# Editing a nanobody against a Novosphingobium DUF6950 protein

The target is a DUF6950 domain-containing protein from Novosphingobium.

Target sequence: MPDLGDFLVAASHRKHRYGEWDCCTFPADWCIANGWPDPMAEWRGGYIDASAADDGLLPLFAAGMFGSGIGATKEPVAGDVGVVSVLGQEAGAIFTGKRWALVAPRGLAFASLEPSCVLMAWSVTRG

Starting nanobody sequence: QWQLVESGGGLVQAGGSLRLSCTASGFTLSDYFLGWYRQTAGNEREWVALILHYDRTDYADSVKGRFTISRDNAKNTVYLQMNSLKPEDTAVYYCTAVPFKYRRGRGGSYWGQGTPVTVSS

Predicted starting complex, target first:
């Protein structure tokens, strides 16, 4: 299994690009690294701006996560993936155990979030 | 013009049932993943049910065994059958459609405008 710390270090050097590395493909890449089918397979590389998620990210990402067979959890642990709400915007994110790692236009960022800001989470590391 | 329109909401006693409908116009639901979400005042929308590839369905734990999502492609409509309703099911219910693949000239997901459901004790 890949080390989350190593994955996040590599991610800290990447630049945001819609359809290649963004708030959806970043956590999807982590799912792939953990042996899951790509949750973004139907959409990866097919969009060039934020308009694909104009009406909210959650339904798109949830379809991908459940489509890959990844089960939901109410109790995420380090390495699990979720959709979070930050400043009124939805984003895919990876839980580090204390903070959520997410990709913003300026690159990788970390946020401490109230439980109510975690809209949905999935058990990527399979417990 | 693409839109989703929900209907069937209303006031119902606890233990009762409602059937929500969501009809698409301007596009064909058969090319989409379909879902229902709900929202209570002061909270974010929460997922309720989803139809995936090959009509596989999945449900939030809070509604499993009580709610059923289905679709009728001939009527371009997705349904949510809600049985054994509880006061905590009170919310505005929204349907969603997520395209299987990116299509030029289309946005991402579509949302309906919502239909309110109130379950009294």

All structures and effects on binding described here are computed, and none has been tested at the bench.

## CDR3, CDR2 and the surface around target Trp43, Pro59 and Phe66

Step 1 puts isoleucine in place of Thr96 and alanine in place of Gly108, both in the binder's CDR3. Thr96 rests against target Pro59, while Gly108 only grazes target Ser51 and Ala52. The variant's affinity is estimated to be far lower than that of the starting design, which remains the running best. It cannot be placed reliably on the target, so there are no new contacts to read. Isoleucine may crowd the proline, or alanine may restrict the loop, but the two effects cannot be separated.

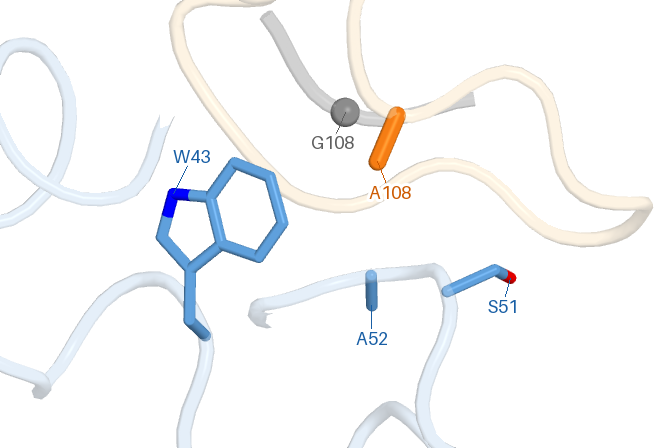
Alanine in place of binder Gly108 near target Trp43, Ser51 and Ala52, with the old residue in gray, the new side chain in orange and target residues in blue. These views use one predicted model apiece and draw its polar contacts as dashes; the text counts only contacts that most of the models share.

Step 2 tries valine in place of Leu52 in CDR2 and isoleucine in place of Pro99 in CDR3. Leu52 lies against target Ala63 and Phe66, and the backbone of Pro99 hydrogen-bonds to target Trp43. Once these edits are made, the predicted interaction is severely undermined. No dependable binding mode emerges. Proline limits backbone rotation, so losing it could loosen the stretch of loop that presents that hydrogen bond.

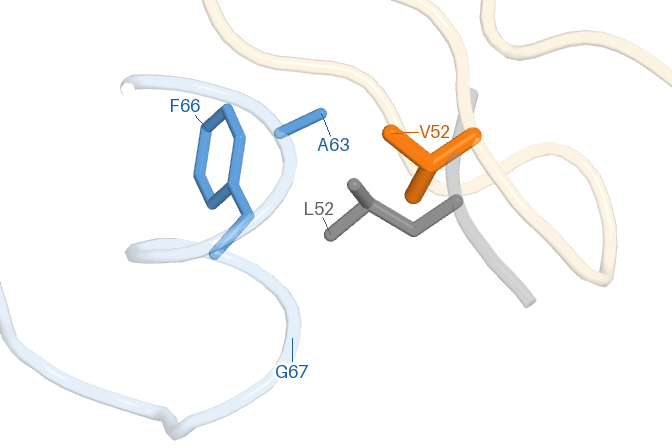
Valine in place of binder Leu52, beside target Ala63, Phe66 and Gly67.

In step 3, the binder gets glutamine in place of Arg56 in CDR2 and tyrosine in place of Phe100 in CDR3. Arg56 brushes target Phe66 and Gly67, and Phe100 brushes target Glu42 and Trp43. Checked in silico, the pair looks like a major downgrade. The variant's position on the target is uncertain, and such light original contacts do not explain so large a loss.

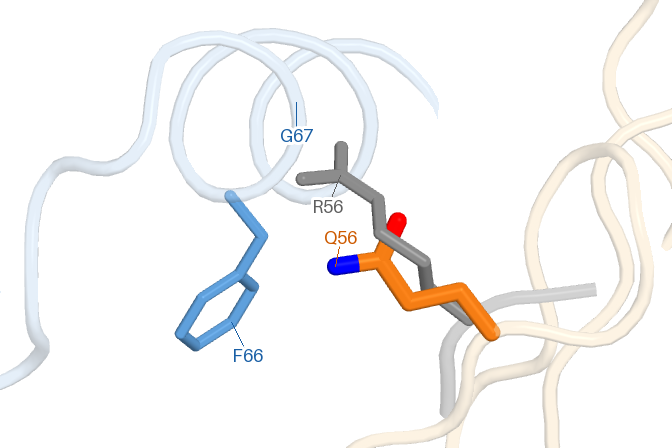
Glutamine in place of binder Arg56 near target Phe66 and Gly67, with the variant laid onto the earlier design's pose.

Step 4 places methionine in place of Val98 and aspartate in place of Tyr102, both in CDR3. Val98 nestles among target Trp43, Pro59 and Leu60, while Tyr102 covers target Gly46. Affinity is estimated to fall well below that of the running best, and no clear complex forms in the prediction. Methionine may be too long for the space valine fills, and aspartate replaces a broad ring with a charge that is costly to bury.

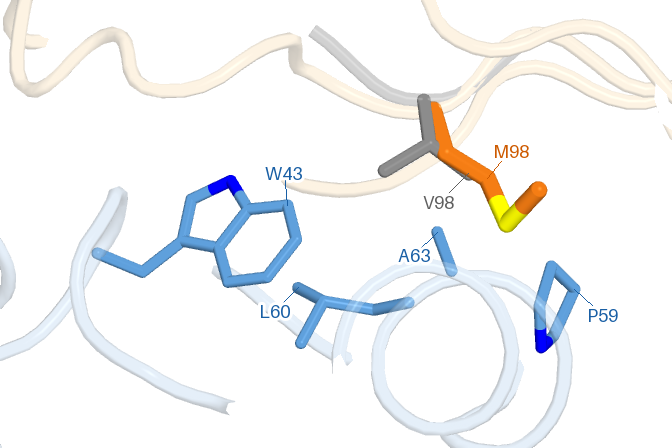
Methionine in place of binder Val98 among target Trp43, Pro59, Leu60 and Ala63, superimposed on the earlier design's pose.

Step 5 brings tryptophan in place of Phe100 and phenylalanine in place of Ser109, again in CDR3. Phe100 lightly touches target Glu42 and Trp43, and Ser109 skims target Ala52, Asp55, Gly56, Pro59 and Leu60. With both edits made, the interaction is predicted to weaken. Neither new ring can be located with confidence. One possibility is that the serine sits too near the target surface for a phenyl ring to fit.

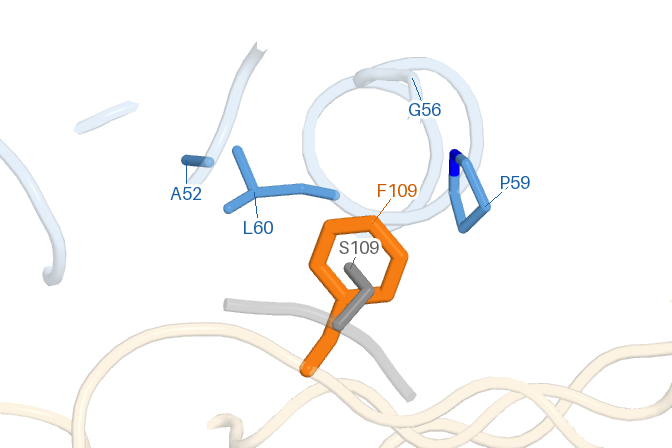
Phenylalanine in place of binder Ser109, beside target Ala52, Gly56, Pro59 and Leu60.

## CDR1, CDR2 and the helix bearing target Ala63

Step 6 introduces arginine in place of Phe33 in CDR1 and lysine in place of Phe100 in CDR3. Phe33 leans on target Trp43 and Ala63, with Phe100 at the fringe of target Glu42 and Trp43. By computation, this looks like a much poorer binder, without a well-defined docking position. Although target Glu42 offers a negative charge nearby, two flexible cations may be poor substitutes for rings beside a largely nonpolar patch.

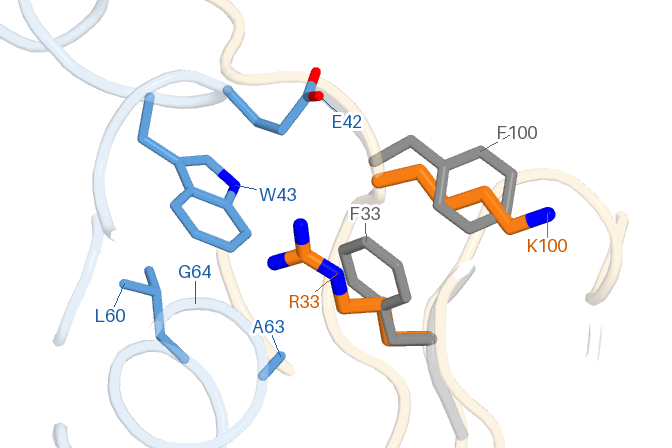
Arginine in place of binder Phe33 and lysine in place of Phe100, laid onto the earlier design's pose near target Glu42, Trp43, Leu60 and Ala63.

Step 7 combines glycine in place of binder Arg56 with tyrosine in place of Phe100. The arginine makes glancing contact with target Phe66 and Gly67, as the phenylalanine does with target Glu42 and Trp43. The variant's estimated affinity is far below that of the running best, and its placement is unresolved. Tyrosine at position 100 is shared with step 3, which casts suspicion on the added hydroxyl, but both variants also lose Arg56.

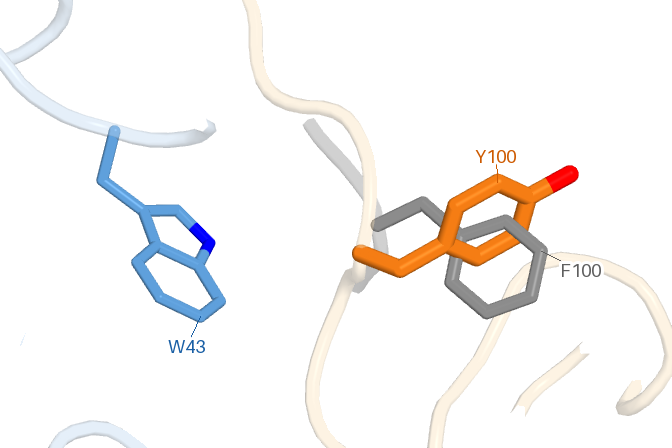
Tyrosine in place of binder Phe100 beside target Trp43, with the variant overlaid on the earlier design's pose.

Step 8 puts alanine in place of Leu52 and isoleucine in place of Asp58, both in CDR2. Leu52 contacts target Ala63 and Phe66, and Asp58 also lies against that phenylalanine. Once these edits are made, the interaction is predicted to strengthen, and both are carried forward in the new running best.

Binder Ile58 now sits against target Phe66, while binder Ala52 has no consistent partner. Elsewhere in the binder, Val98 picks up target Ala63, Pro99 settles against target Trp43, and Phe33 trades target Trp43 for Gly67. A hydrocarbon side chain probably suits target Phe66 better than a carboxylate does, and the smaller alanine may let its neighbors resettle. Neither edit can take the credit alone.

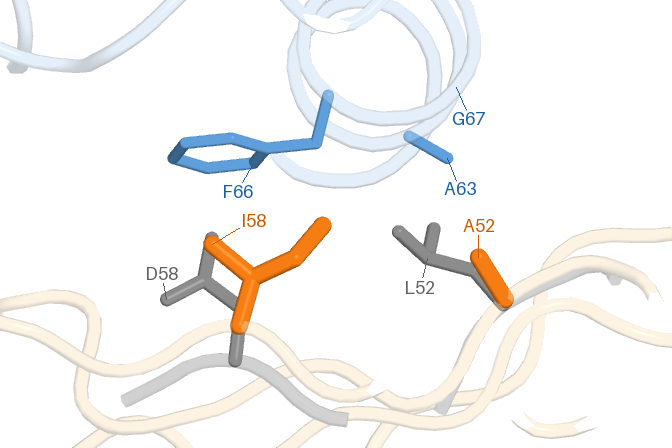
Alanine in place of binder Leu52 and isoleucine in place of Asp58, with target Ala63, Phe66 and Gly67.

## CDR3 and the target loop from Glu42 to Tyr47

Step 9 tries arginine in place of Lys101 and asparagine in place of Tyr102 in CDR3. In the running best, Lys101 lies along target Glu42. Tyr102 makes a backbone-to-backbone hydrogen bond with that glutamate and rests on target Trp43, Gly46 and Tyr47. Checked in silico, this looks like a steep downgrade, with no trustworthy arrangement of the two proteins. Arginine keeps the positive charge, so loss of the tyrosine ring seems the likelier cause.

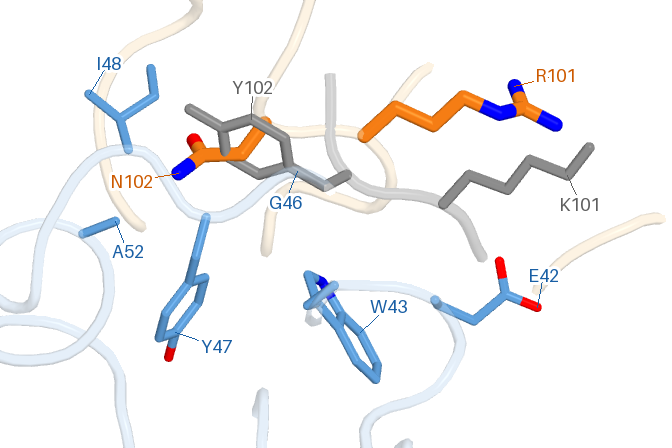
Arginine in place of binder Lys101 and asparagine in place of Tyr102, near target Glu42, Trp43, Gly46 and Tyr47.

Step 10 gives the binder valine in place of Ile58 and glutamine in place of Tyr102. Ile58 touches target Phe66, and Tyr102 spans target Glu42, Trp43, Gly46 and Tyr47. Affinity is estimated to be much lower than that of the running best. The modelled complex is too uncertain to interpret, but the edits plausibly thin the nonpolar contact at two separate patches.

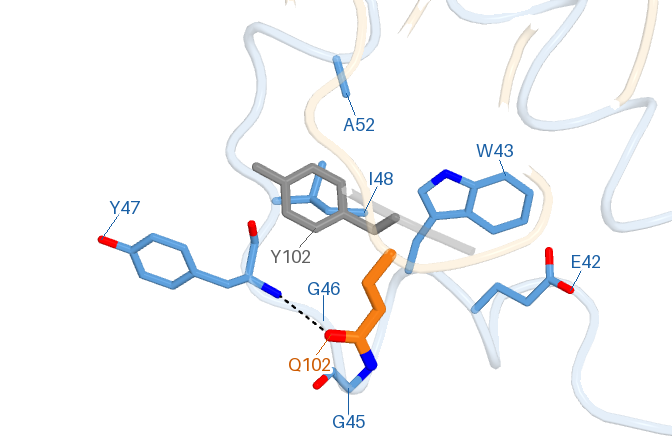
Glutamine in place of binder Tyr102, with target residues including Glu42, Trp43, Gly46 and Tyr47.

Step 11 has asparagine in place of Thr96 and aspartate in place of Lys101. These CDR3 residues touch target Pro59 and Glu42, respectively. With the pair installed, the predicted interaction is badly weakened, and the binder finds no convincing position. Aspartate could repel the target's glutamate, while asparagine lacks the methyl group that threonine can offer the proline.

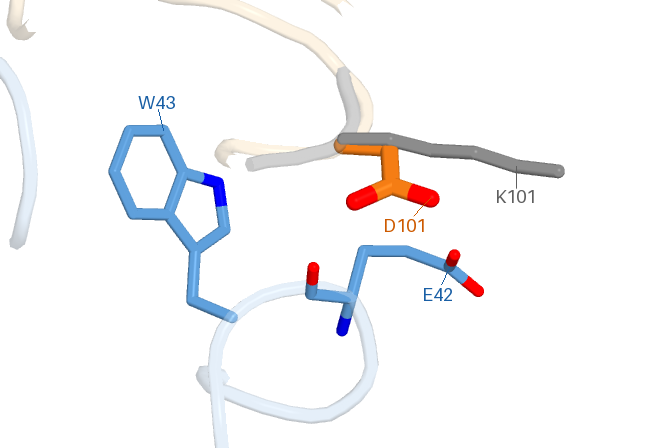
Aspartate in place of binder Lys101 near target Glu42 and Trp43, shown on the earlier design's pose.

Step 12 uses phenylalanine in place of Arg56 and threonine in place of Tyr102. In the running best, binder Arg56 hydrogen-bonds to the backbone of target Phe66, and binder Tyr102 lies over the target loop around Gly46. In the calculations this looks like a far weaker binder, with no reliable geometry. Phenylalanine's side chain cannot donate that hydrogen bond, and threonine covers much less surface than tyrosine, so either could contribute.

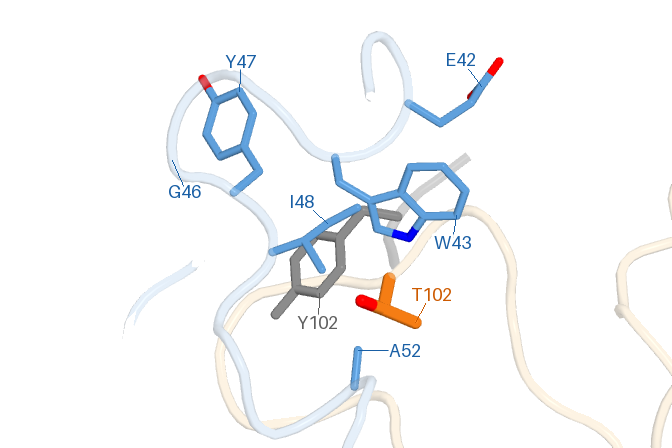
Threonine in place of binder Tyr102, near target Glu42, Trp43, Gly46, Tyr47 and Ala52.

## The flanks of target Trp43 and the stretch from Ala52 to Leu60

Step 13 puts tyrosine in place of Phe33 in CDR1 and phenylalanine in place of Gly108 in CDR3. Phe33 currently touches target Ala63 and Gly67, while Gly108 forms a backbone-to-backbone hydrogen bond with target Ala52. The variant's affinity is estimated to be far higher than that of the running best, and both edits are carried forward.

Binder Tyr33 hydrogen-bonds to target Glu42 and lies against target Glu42, Trp43 and Ala63. Binder Phe108 keeps the backbone bond and sets its ring among target Trp43, Tyr47, Ala52 and Leu60. Binder His53 also comes to touch and hydrogen-bond to target Glu42. In exchange, binder Pro99 and Tyr102 stop packing against target Trp43, and Tyr102 loses its backbone bond to target Glu42 while reaching target Ala52. The new ring probably fills a vacant hydrophobic hollow while the hydroxyl supplies a partner for the glutamate, though their separate shares are unknown.

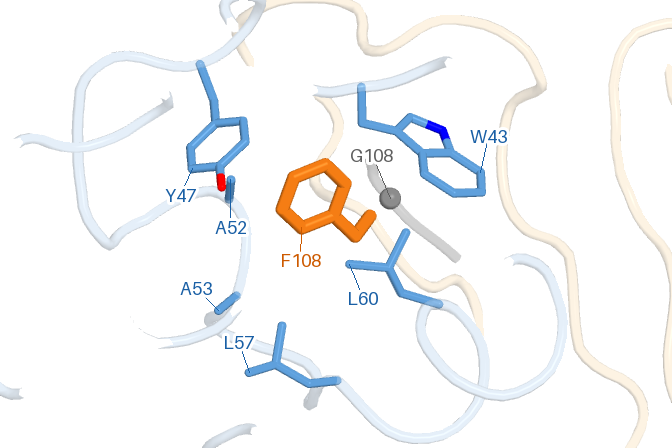
Phenylalanine in place of binder Gly108, with target Trp43, Tyr47, Ala52, Ala53, Leu57 and Leu60.

Step 14 tries serine in place of Phe100 and threonine in place of Ser109 in CDR3. Phe100 still only grazes target Glu42 and Trp43, whereas Ser109 now hydrogen-bonds to the backbone of target Gly56 and touches target Pro59. Once these edits are made, the interaction is expected to be greatly undermined. No settled orientation emerges. Threonine's extra methyl may crowd a tight spot, or Phe100 may support the loop's shape in a way its target contacts do not reveal.

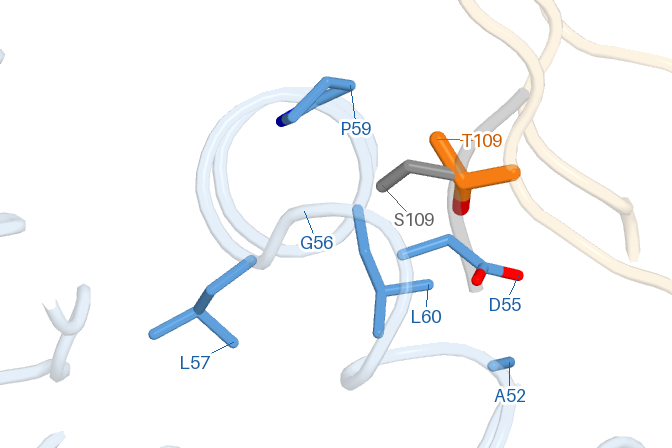
Threonine in place of binder Ser109, beside target Asp55, Gly56, Pro59 and Leu60.

Step 15 puts leucine in place of binder Ala52 in CDR2 and proline in place of Gly107 in CDR3. The alanine has no persistent target contact, and Gly107 just reaches the target's own Ala52. Checked in silico, the pair looks like a large downgrade, so the running best stands.

Binder Leu52 meets target Ala62, Ala63 and Phe66, while Pro107 finds no lasting partner, and the nanobody shifts on the target. Framework Tyr37 gains a hydrogen bond to target Glu90, and framework Glu44 bonds to target Ser85 and the backbone of Gly88. However, binder Tyr33 loses its hydrogen bond to target Glu42 and its contact with both Glu42 and Trp43. The bulkier leucine or the stiffer loop may force this move, and the new contacts apparently do not repay the lost ones.

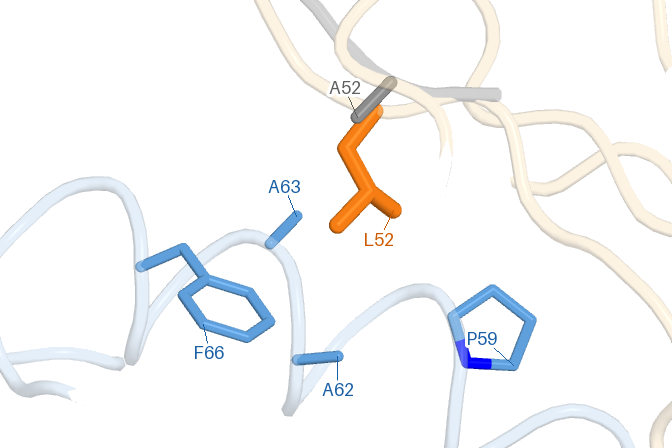
Leucine in place of binder Ala52 near target Pro59, Ala62, Ala63 and Phe66, with the old binder laid onto the new pose.

## The whole interface

The best design overall comes from step 13. It carries tyrosine in place of Phe33, alanine in place of Leu52, isoleucine in place of Asp58 and phenylalanine in place of Gly108. It is predicted to bind far better than the starting design, with moderate confidence in the modelled interface.

Final nanobody sequence: QWQLVESGGGLVQAGGSLRLSCTASGFTLSDYYLGWYRQTAGNEREWVALIAHYDRTIYADSVKGRFTISRDNAKNTVYLQMNSLKPEDTAVYYCTAVPFKYRRGRGFSYWGQGTPVTVSS

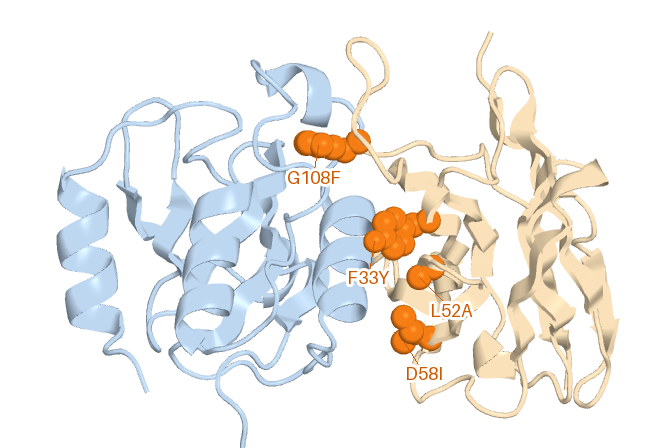
The final complex, with the target in pale blue, the binder in pale orange and the side chains that differ from the start as orange spheres.

The predictions favor aromatic and compact nonpolar side chains around target Trp43, Tyr47 and Leu60, supplied by binder Phe108, Tyr102, Tyr33 and Val98. At target Phe66 they favor the hydrophobic group of binder Trp47, Leu50 and Ile58, with a small residue at binder position 52. Target Pro59 is covered by binder Tyr37, Thr96, Val98, Ser109 and Trp111.

Around these patches, the favored design offers hydrogen-bonding partners. Binder Tyr33 and His53 meet target Glu42, and binder Arg56, Ser109 and Trp111 meet the target backbone at Phe66, Gly56 and Asp55, respectively. The binder's own backbone bonds to target Trp43 at Pro99 and to target Ala52 at Phe108.

The predictions argue against replacing binder Tyr102 with a smaller polar residue, enlarging Ser109, or changing Thr96, Arg56, Lys101 or even the lightly engaged Phe100. Because every edit comes paired with another, these cautions are tentative for any single position. Overall, the predictions favor filling out the nonpolar contacts while preserving the surrounding hydrogen bonds and the pose that brings binder Tyr33 to target Glu42.